# Side-chain changes in a minibinder for a Streptomyces acyl carrier protein

The target was an acyl carrier protein from Streptomyces, and the starting design was a 66-residue minibinder that lay against it with two helices.

Target sequence: MTSTDPVPAGLARTGAAGPPDPDAVLAEIGSMIALILEEYAAGLPEITRETRLGEDLELESIDLVTLSGHLAERYGERANLAQFVAGLDPDAIIALTVGDLVDHIVAARTSVAGE

Starting design: PTKMERNYRRLVDIAGGFIGLYRRQVRDAVKAGDKKLALKLFDELIEVATQLSQKIREWLERELSQ

Predicted starting complex, target first:
């Protein structure tokens, strides 16, 4: 019988090891958007799951592409947005929310072994 | 601009953004001499462009019929 040493330092960086906390993902996406828009301290509206990327944040295509790169870097290549967006109905693309991104990332991290 | 025109512009802008990203990534892989990566990224570019083009065309057809 041997003791197990708890070493949590490596668990925060795994892209496929376990499902990320949706609230933590939401907070990180909010921080990424703030950096992309350069409105970190004063001008950023509250970001919730219902926040619309186009209507509420007025993200341009270059901002969304930049966000896709940050998501892939942070959560793994399956978290990029290109193929996710390409698979959506156009009405869903128009109405895309931060919550949709959160759900995509959670799904990408939980299903990477099967797909 | 009408709602349909704004939505059309939004869709085409987003599609163009991701297609443009792939074009740059293919260019960079070619410059690096990474043949396998360049071809893989080019195949992904075609897949994304095809899916978005087909869906946007279907959406536009429905919107114009209303």

All structures and outcomes described here were computed with a model, and none was measured in the laboratory.

The binder's first helix ran across a largely helical surface. Its Asn7, Leu11, Ile14, Phe18, Leu21 and Tyr22 rested on mostly nonpolar target residues, while Arg10 and Asp13 formed hydrogen bonds with target Leu59 and Ser61, respectively. The second helix met the target between Gln83 and Ile94, using Val48, Gln51, Leu52, Lys55 and Trp59. Each variant below carried one change to the binder and was compared with the incumbent, the best design up to that point.

1. Leu21→Phe enlarged a first-helix side chain that rested on target Val65. Predicted binding was unchanged, and the starting design remained the incumbent. The ring met the same valine and found no further partner, so its extra surface apparently went unused.

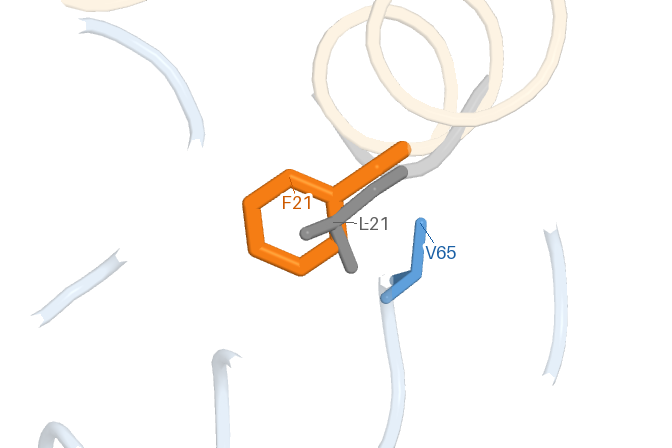
Leu21→Phe beside target Val65, with the old side chain in gray, the new one in orange and target residues in blue. Each close-up shows one of several predicted models, with close polar atoms joined by dashes; the text follows the consensus of the predictions, so the two can differ.

2. Asn7→Lys put a positive charge early in the first helix, where asparagine touched target Ile94. The change was predicted to be harmless, but offered no gain and was not kept. Lysine also lay against Ile94, a contact its methylene groups could plausibly supply, while farther along the helix Phe18 and Leu21 left target Val65.

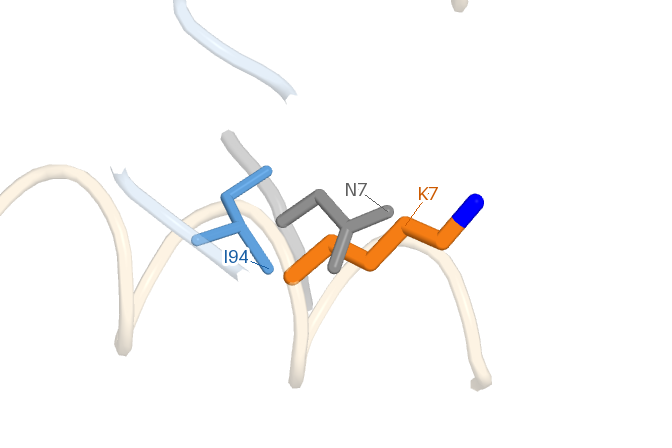
Asn7→Lys with target Ile94.

3. Phe18→Leu replaced a first-helix ring that spanned target Leu64, Val65, Ser68, Leu81, Ala82 and Val85. This variant was a far poorer predicted binder and was discarded. Leucine retained Leu81, Ala82 and Val85 but no longer reached the others. Hydrophobicity alone seemed insufficient: bridging the two stretches of target helix probably required the breadth of the ring.

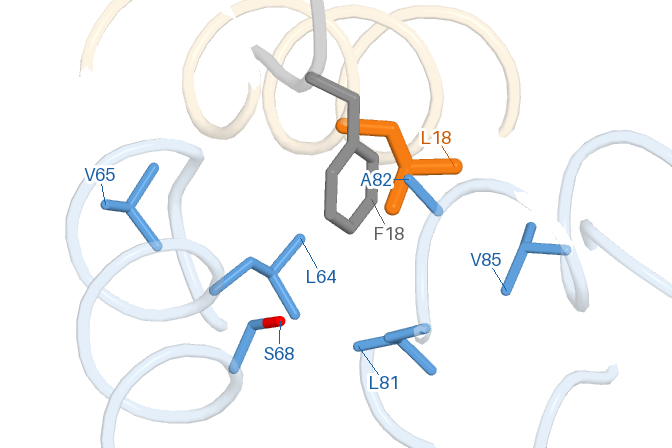
Phe18→Leu among target Leu64, Val65, Ser68, Leu81, Ala82 and Val85.

4. Arg10→Lys exchanged one basic residue for another in the first helix, where arginine hydrogen-bonded to the backbone of target Leu59. The exchange was predicted to be tolerated, and the incumbent stood. Lysine gave up that bond, but lay along target Gly54, Glu55 and Ile94 and formed a salt bridge with the glutamate. One polar interaction may have compensated for the other.

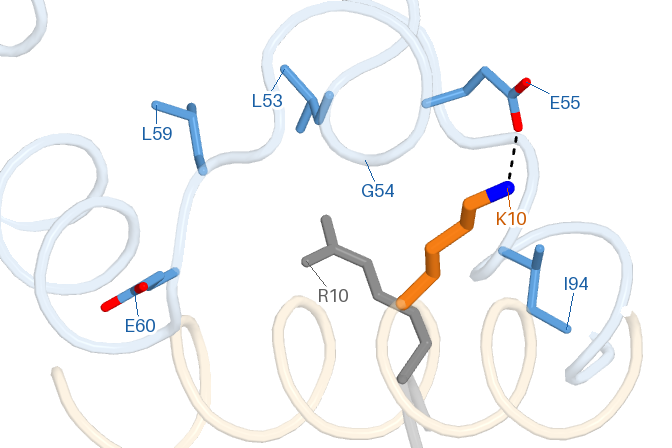
Arg10→Lys near target Gly54, Glu55, Leu59 and Ile94.

5. Glu58→Gln removed a negative charge from a second-helix position that had no persistent contact with the target. Predicted binding was improved, and this variant became the incumbent. Glutamine made no lasting contact either, so the contacts did not explain the gain. Weaker long-range repulsion from the acidic target was one possibility.

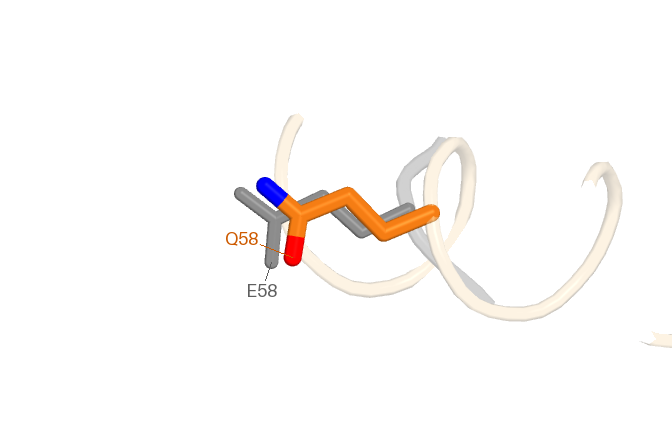
Glu58→Gln, with no target residue close enough to be drawn.

6. Gly17→Ala added a methyl group where the first helix only grazed target Ser61 and Val65. The change was predicted to boost binding and was carried forward with Gln58. Alanine settled against Ser61, as did binder Ile14, although Phe18 lost touch with target Val85. The methyl group probably filled a small gap, and alanine also favors a helix more than glycine does.

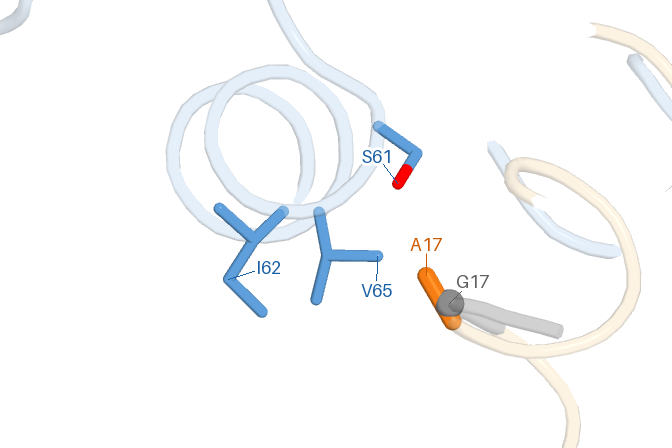
Gly17→Ala facing target Ser61, Ile62 and Val65.

7. Ala17→Thr placed a branched, polar side chain where the new alanine met target Ser61. Predicted binding was reduced, so alanine stayed. Threonine hydrogen-bonded to Ser61 and also touched Ile62 and Val65, while binder Gln51 came away from target Ala86. Additional local contacts thus brought no benefit, perhaps because a β-branched residue fitted the narrow space, or the helix, less comfortably.

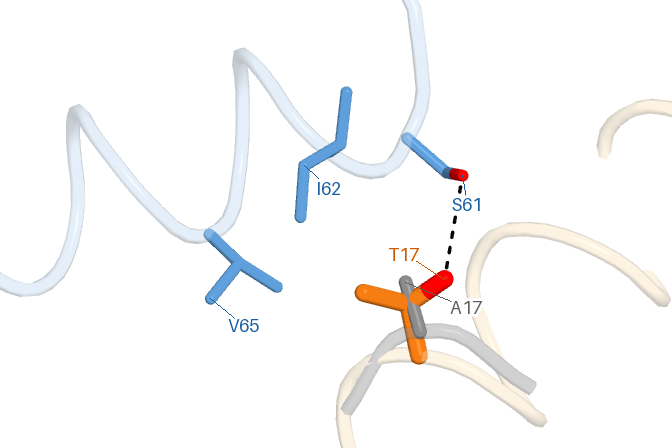
Ala17→Thr facing target Ser61, Ile62 and Val65.

8. Leu21→His introduced a polar ring at the position resting on target Val65. The variant was neither a better nor a poorer predicted binder, and leucine was retained. Histidine kept the valine contact, just as phenylalanine had. That such different residues served equally well suggested a peripheral site with loose requirements.

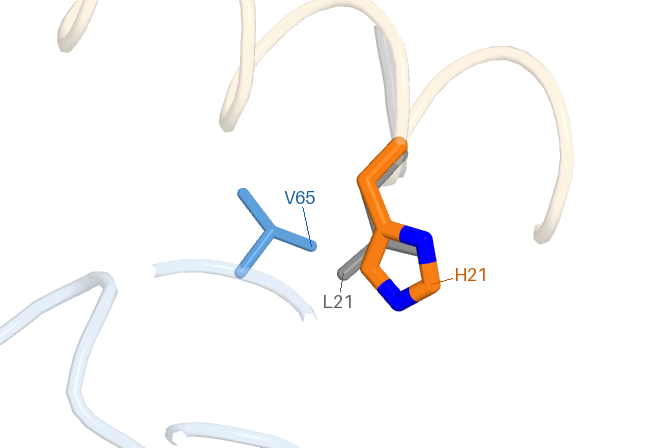
Leu21→His beside target Val65.

9. Lys55→Phe altered a second-helix residue that, in the incumbent, lay against target Pro90 and hydrogen-bonded to the backbone of Ala86 and Gly87. The change was predicted to be harmful and was dropped. Phenylalanine touched Gly87, Leu88 and Pro90 but could not donate a hydrogen bond. Backbone carbonyls exposed at the end of a helix probably suited an amino group better than a ring.

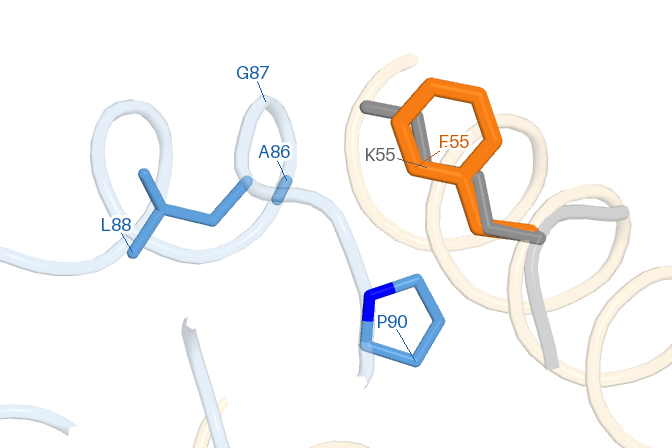
Lys55→Phe near target Ala86, Gly87, Leu88 and Pro90.

10. Leu11→Glu put an acid in place of a first-helix leucine seated on target Pro90, Ile93 and Ile94. It was predicted to be severely damaging and was rejected. No reliable bound arrangement emerged, so new contacts could not be assigned. Burying a carboxylate against this nonpolar patch would be expected to strip it of water without supplying a partner.

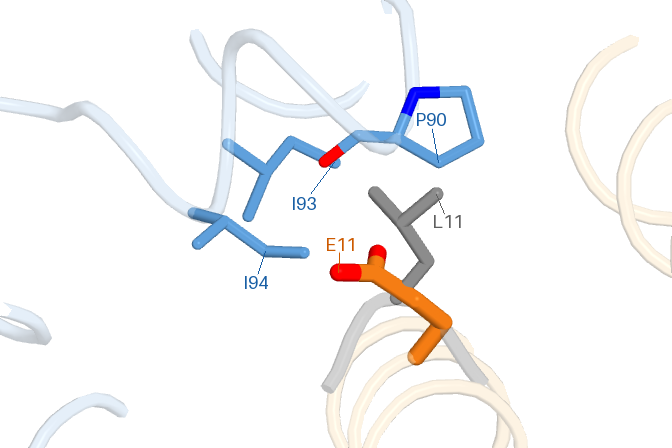
Leu11→Glu with target Pro90, Ile93 and Ile94.

11. Asp13→Tyr brought a large ring to a first-helix position linked to target Ser61 by a backbone hydrogen bond. Predicted binding was sharply reduced, and aspartate stayed. Tyrosine leaned on the serine without the hydrogen bond, and binder Gln51 lost target Ala86. A compact polar residue seemed better matched to this spot, though the lost bond could not be separated from the added bulk.

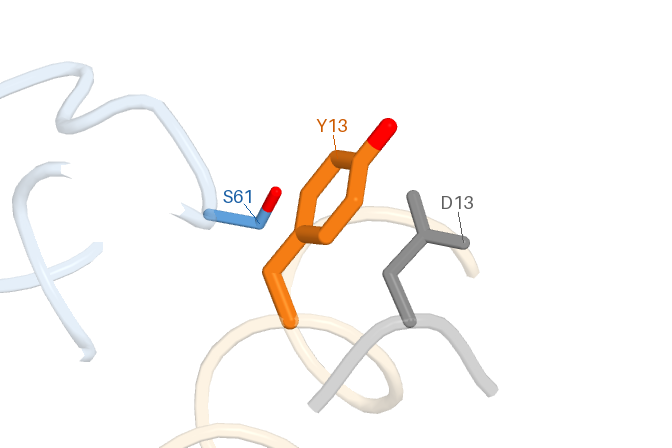
Asp13→Tyr beside target Ser61.

12. Ile56→Phe enlarged a second-helix residue that only brushed target Pro90. The result was a poorer predicted binder, which was set aside. The ring reached both Pro90 and Ile93, so the contacts alone did not account for the decline. It may have crowded a patch already occupied by binder Leu11.

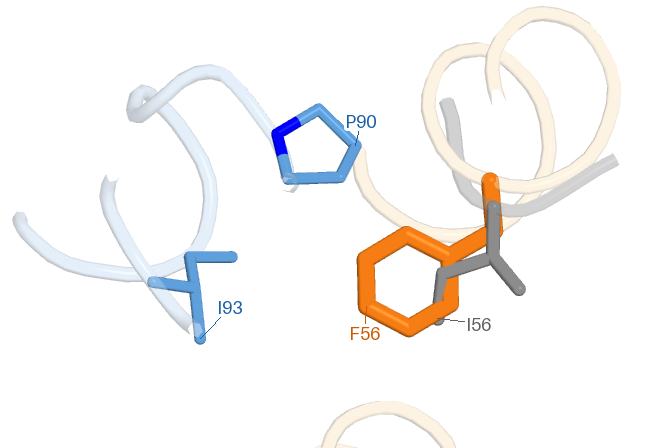
Ile56→Phe near target Pro90 and Ile93.

13. Lys55→Leu substituted an aliphatic side chain for the lysine that touched target Pro90 and bonded to the backbone of Ala86 and Gly87. This was predicted to diminish binding, and lysine was kept. Leucine met Ala86, Pro90 and Ile93, while binder Ile14 and Val48 lost their contacts with target Ser61 and Ala86, respectively. As with phenylalanine, nonpolar packing apparently could not replace a charged hydrogen-bond donor.

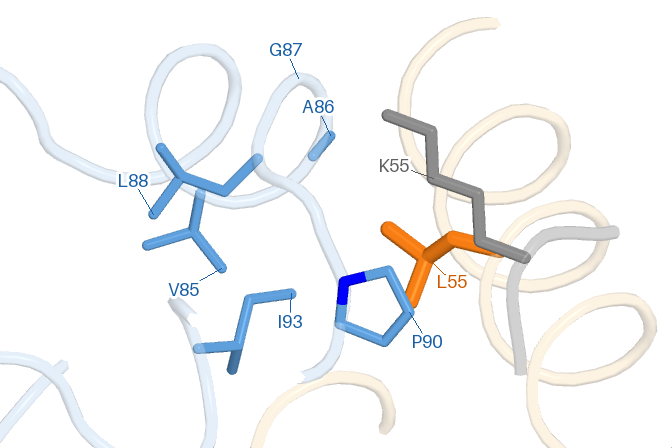
Lys55→Leu near target Ala86, Gly87, Pro90 and Ile93.

14. Arg10→Leu removed the basic group that bonded to the backbone of target Leu59. The change was predicted to be very harmful and was not adopted. Leucine touched target Gly54 and Ile94, but binder Asp13 and Ile14 both lost Ser61, and Phe18 lost Leu64. Since lysine had been tolerated without the Leu59 bond, the site probably needed a long, positive side chain more than that particular interaction.

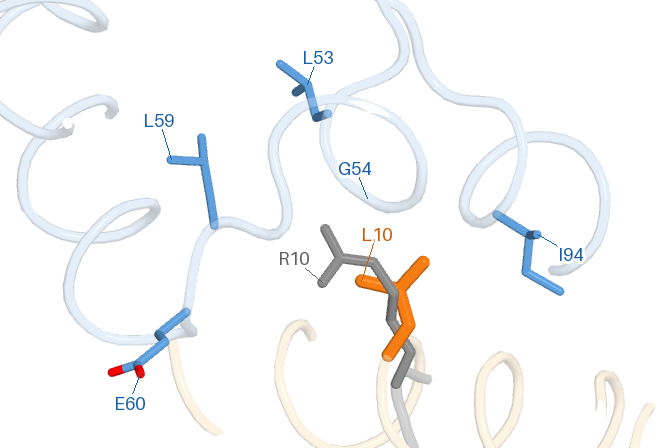
Arg10→Leu near target Gly54, Leu59, Glu60 and Ile94.

15. Phe18→Arg placed a charge where the incumbent's ring contacted target Leu64, Val65, Ser68, Leu81 and Ala82. Predicted binding was greatly reduced, so phenylalanine remained. The variant could not be placed on the target with confidence. Taken with the leucine result, this suggested that the site required both breadth and nonpolar character.

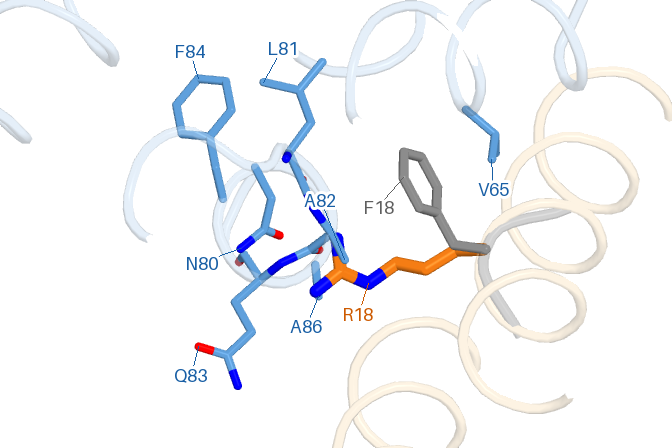
Phe18→Arg laid onto the earlier design's pose, near target Val65, Leu81, Ala82 and Phe84.

16. Leu52→Lys charged a second-helix position that rested on target Ala86. The variant was a much poorer predicted binder and was discarded. Lysine touched Val85 and Ala86 and hydrogen-bonded to the Val85 backbone, and binder Lys55 gained a salt bridge with target Asp89. However, binder Asp13 and Gln51 lost their links to Ser61 and Ala86. The new polar interactions probably did not repay the cost of a charge in nonpolar surroundings.

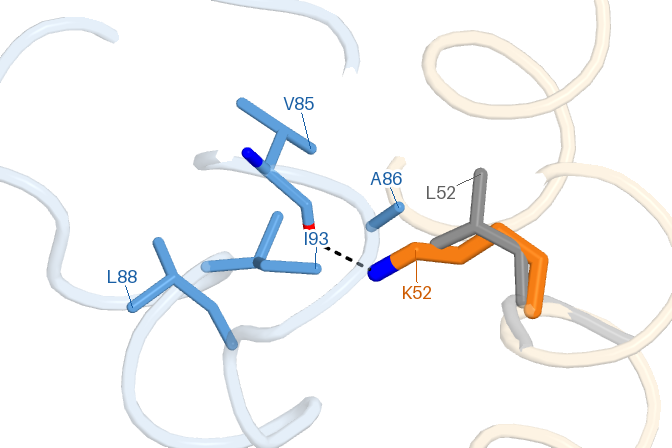
Leu52→Lys near target Val85, Ala86, Leu88 and Ile93.

17. Leu52→Phe put an aromatic ring in place of the same leucine on target Ala86. The change was predicted to be advantageous, and the variant became the incumbent. Phenylalanine covered Val85 as well as Ala86, and binder Phe18 regained Val85. Lysine had reached the same residues, so the benefit probably came from covering them with a broad nonpolar surface.

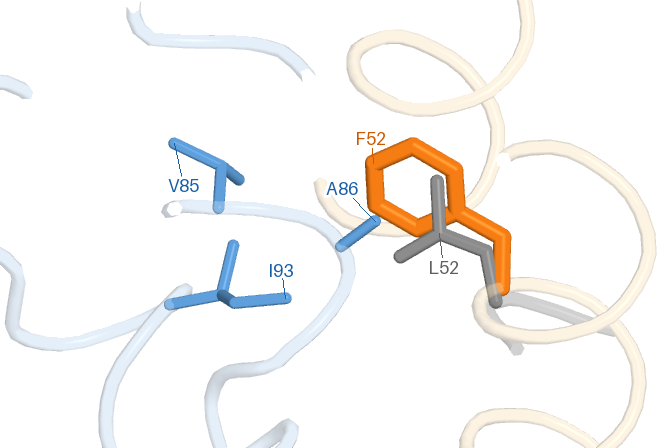
Leu52→Phe near target Val85, Ala86 and Ile93.

The best design overall combined Glu58→Gln, Gly17→Ala and Leu52→Phe. It was a far better predicted binder than the starting design, and its interface was modelled with confidence.

Final design: PTKMERNYRRLVDIAGAFIGLYRRQVRDAVKAGDKKLALKLFDELIEVATQFSQKIRQWLERELSQ

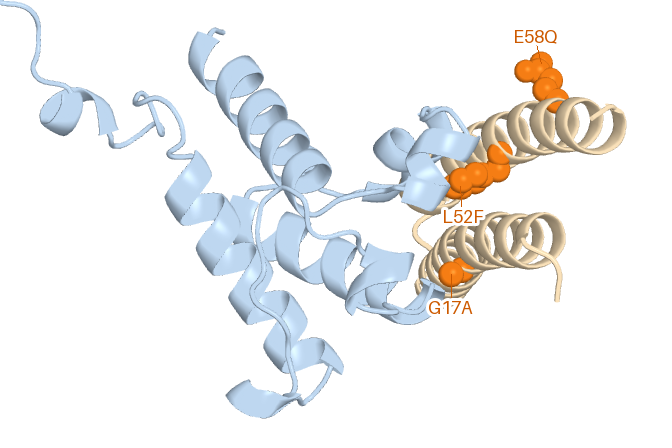
The final complex, with the target in pale blue, the binder in pale orange and the side chains that differ from the start as orange spheres.

Against this target, the predictions favor a nonpolar center bordered by polar side chains. Binder position 18 needs a broad hydrophobe such as phenylalanine to bridge target Leu64 and Val65 with Leu81, Ala82 and Val85. Leucine at 11 suits the patch formed by target Pro90, Ile93 and Ile94, and phenylalanine at 52 suits Val85 and Ala86. Position 17, opposite target Ser61, does best with alanine.

Around this center, the predictions favor arginine or lysine at binder position 10, aspartate at 13, lysine at 55 and glutamine over glutamate at 58. Positions 7 and 21 appear permissive. Trp59 stayed on target Pro90, Asp91 and Ile94, but its importance was not tested. The changes to avoid are charges at 11, 18 or 52, a smaller side chain at 18, hydrophobic replacements at 10 or 55, and extra bulk at 13, 17 or 56, even when they add contacts.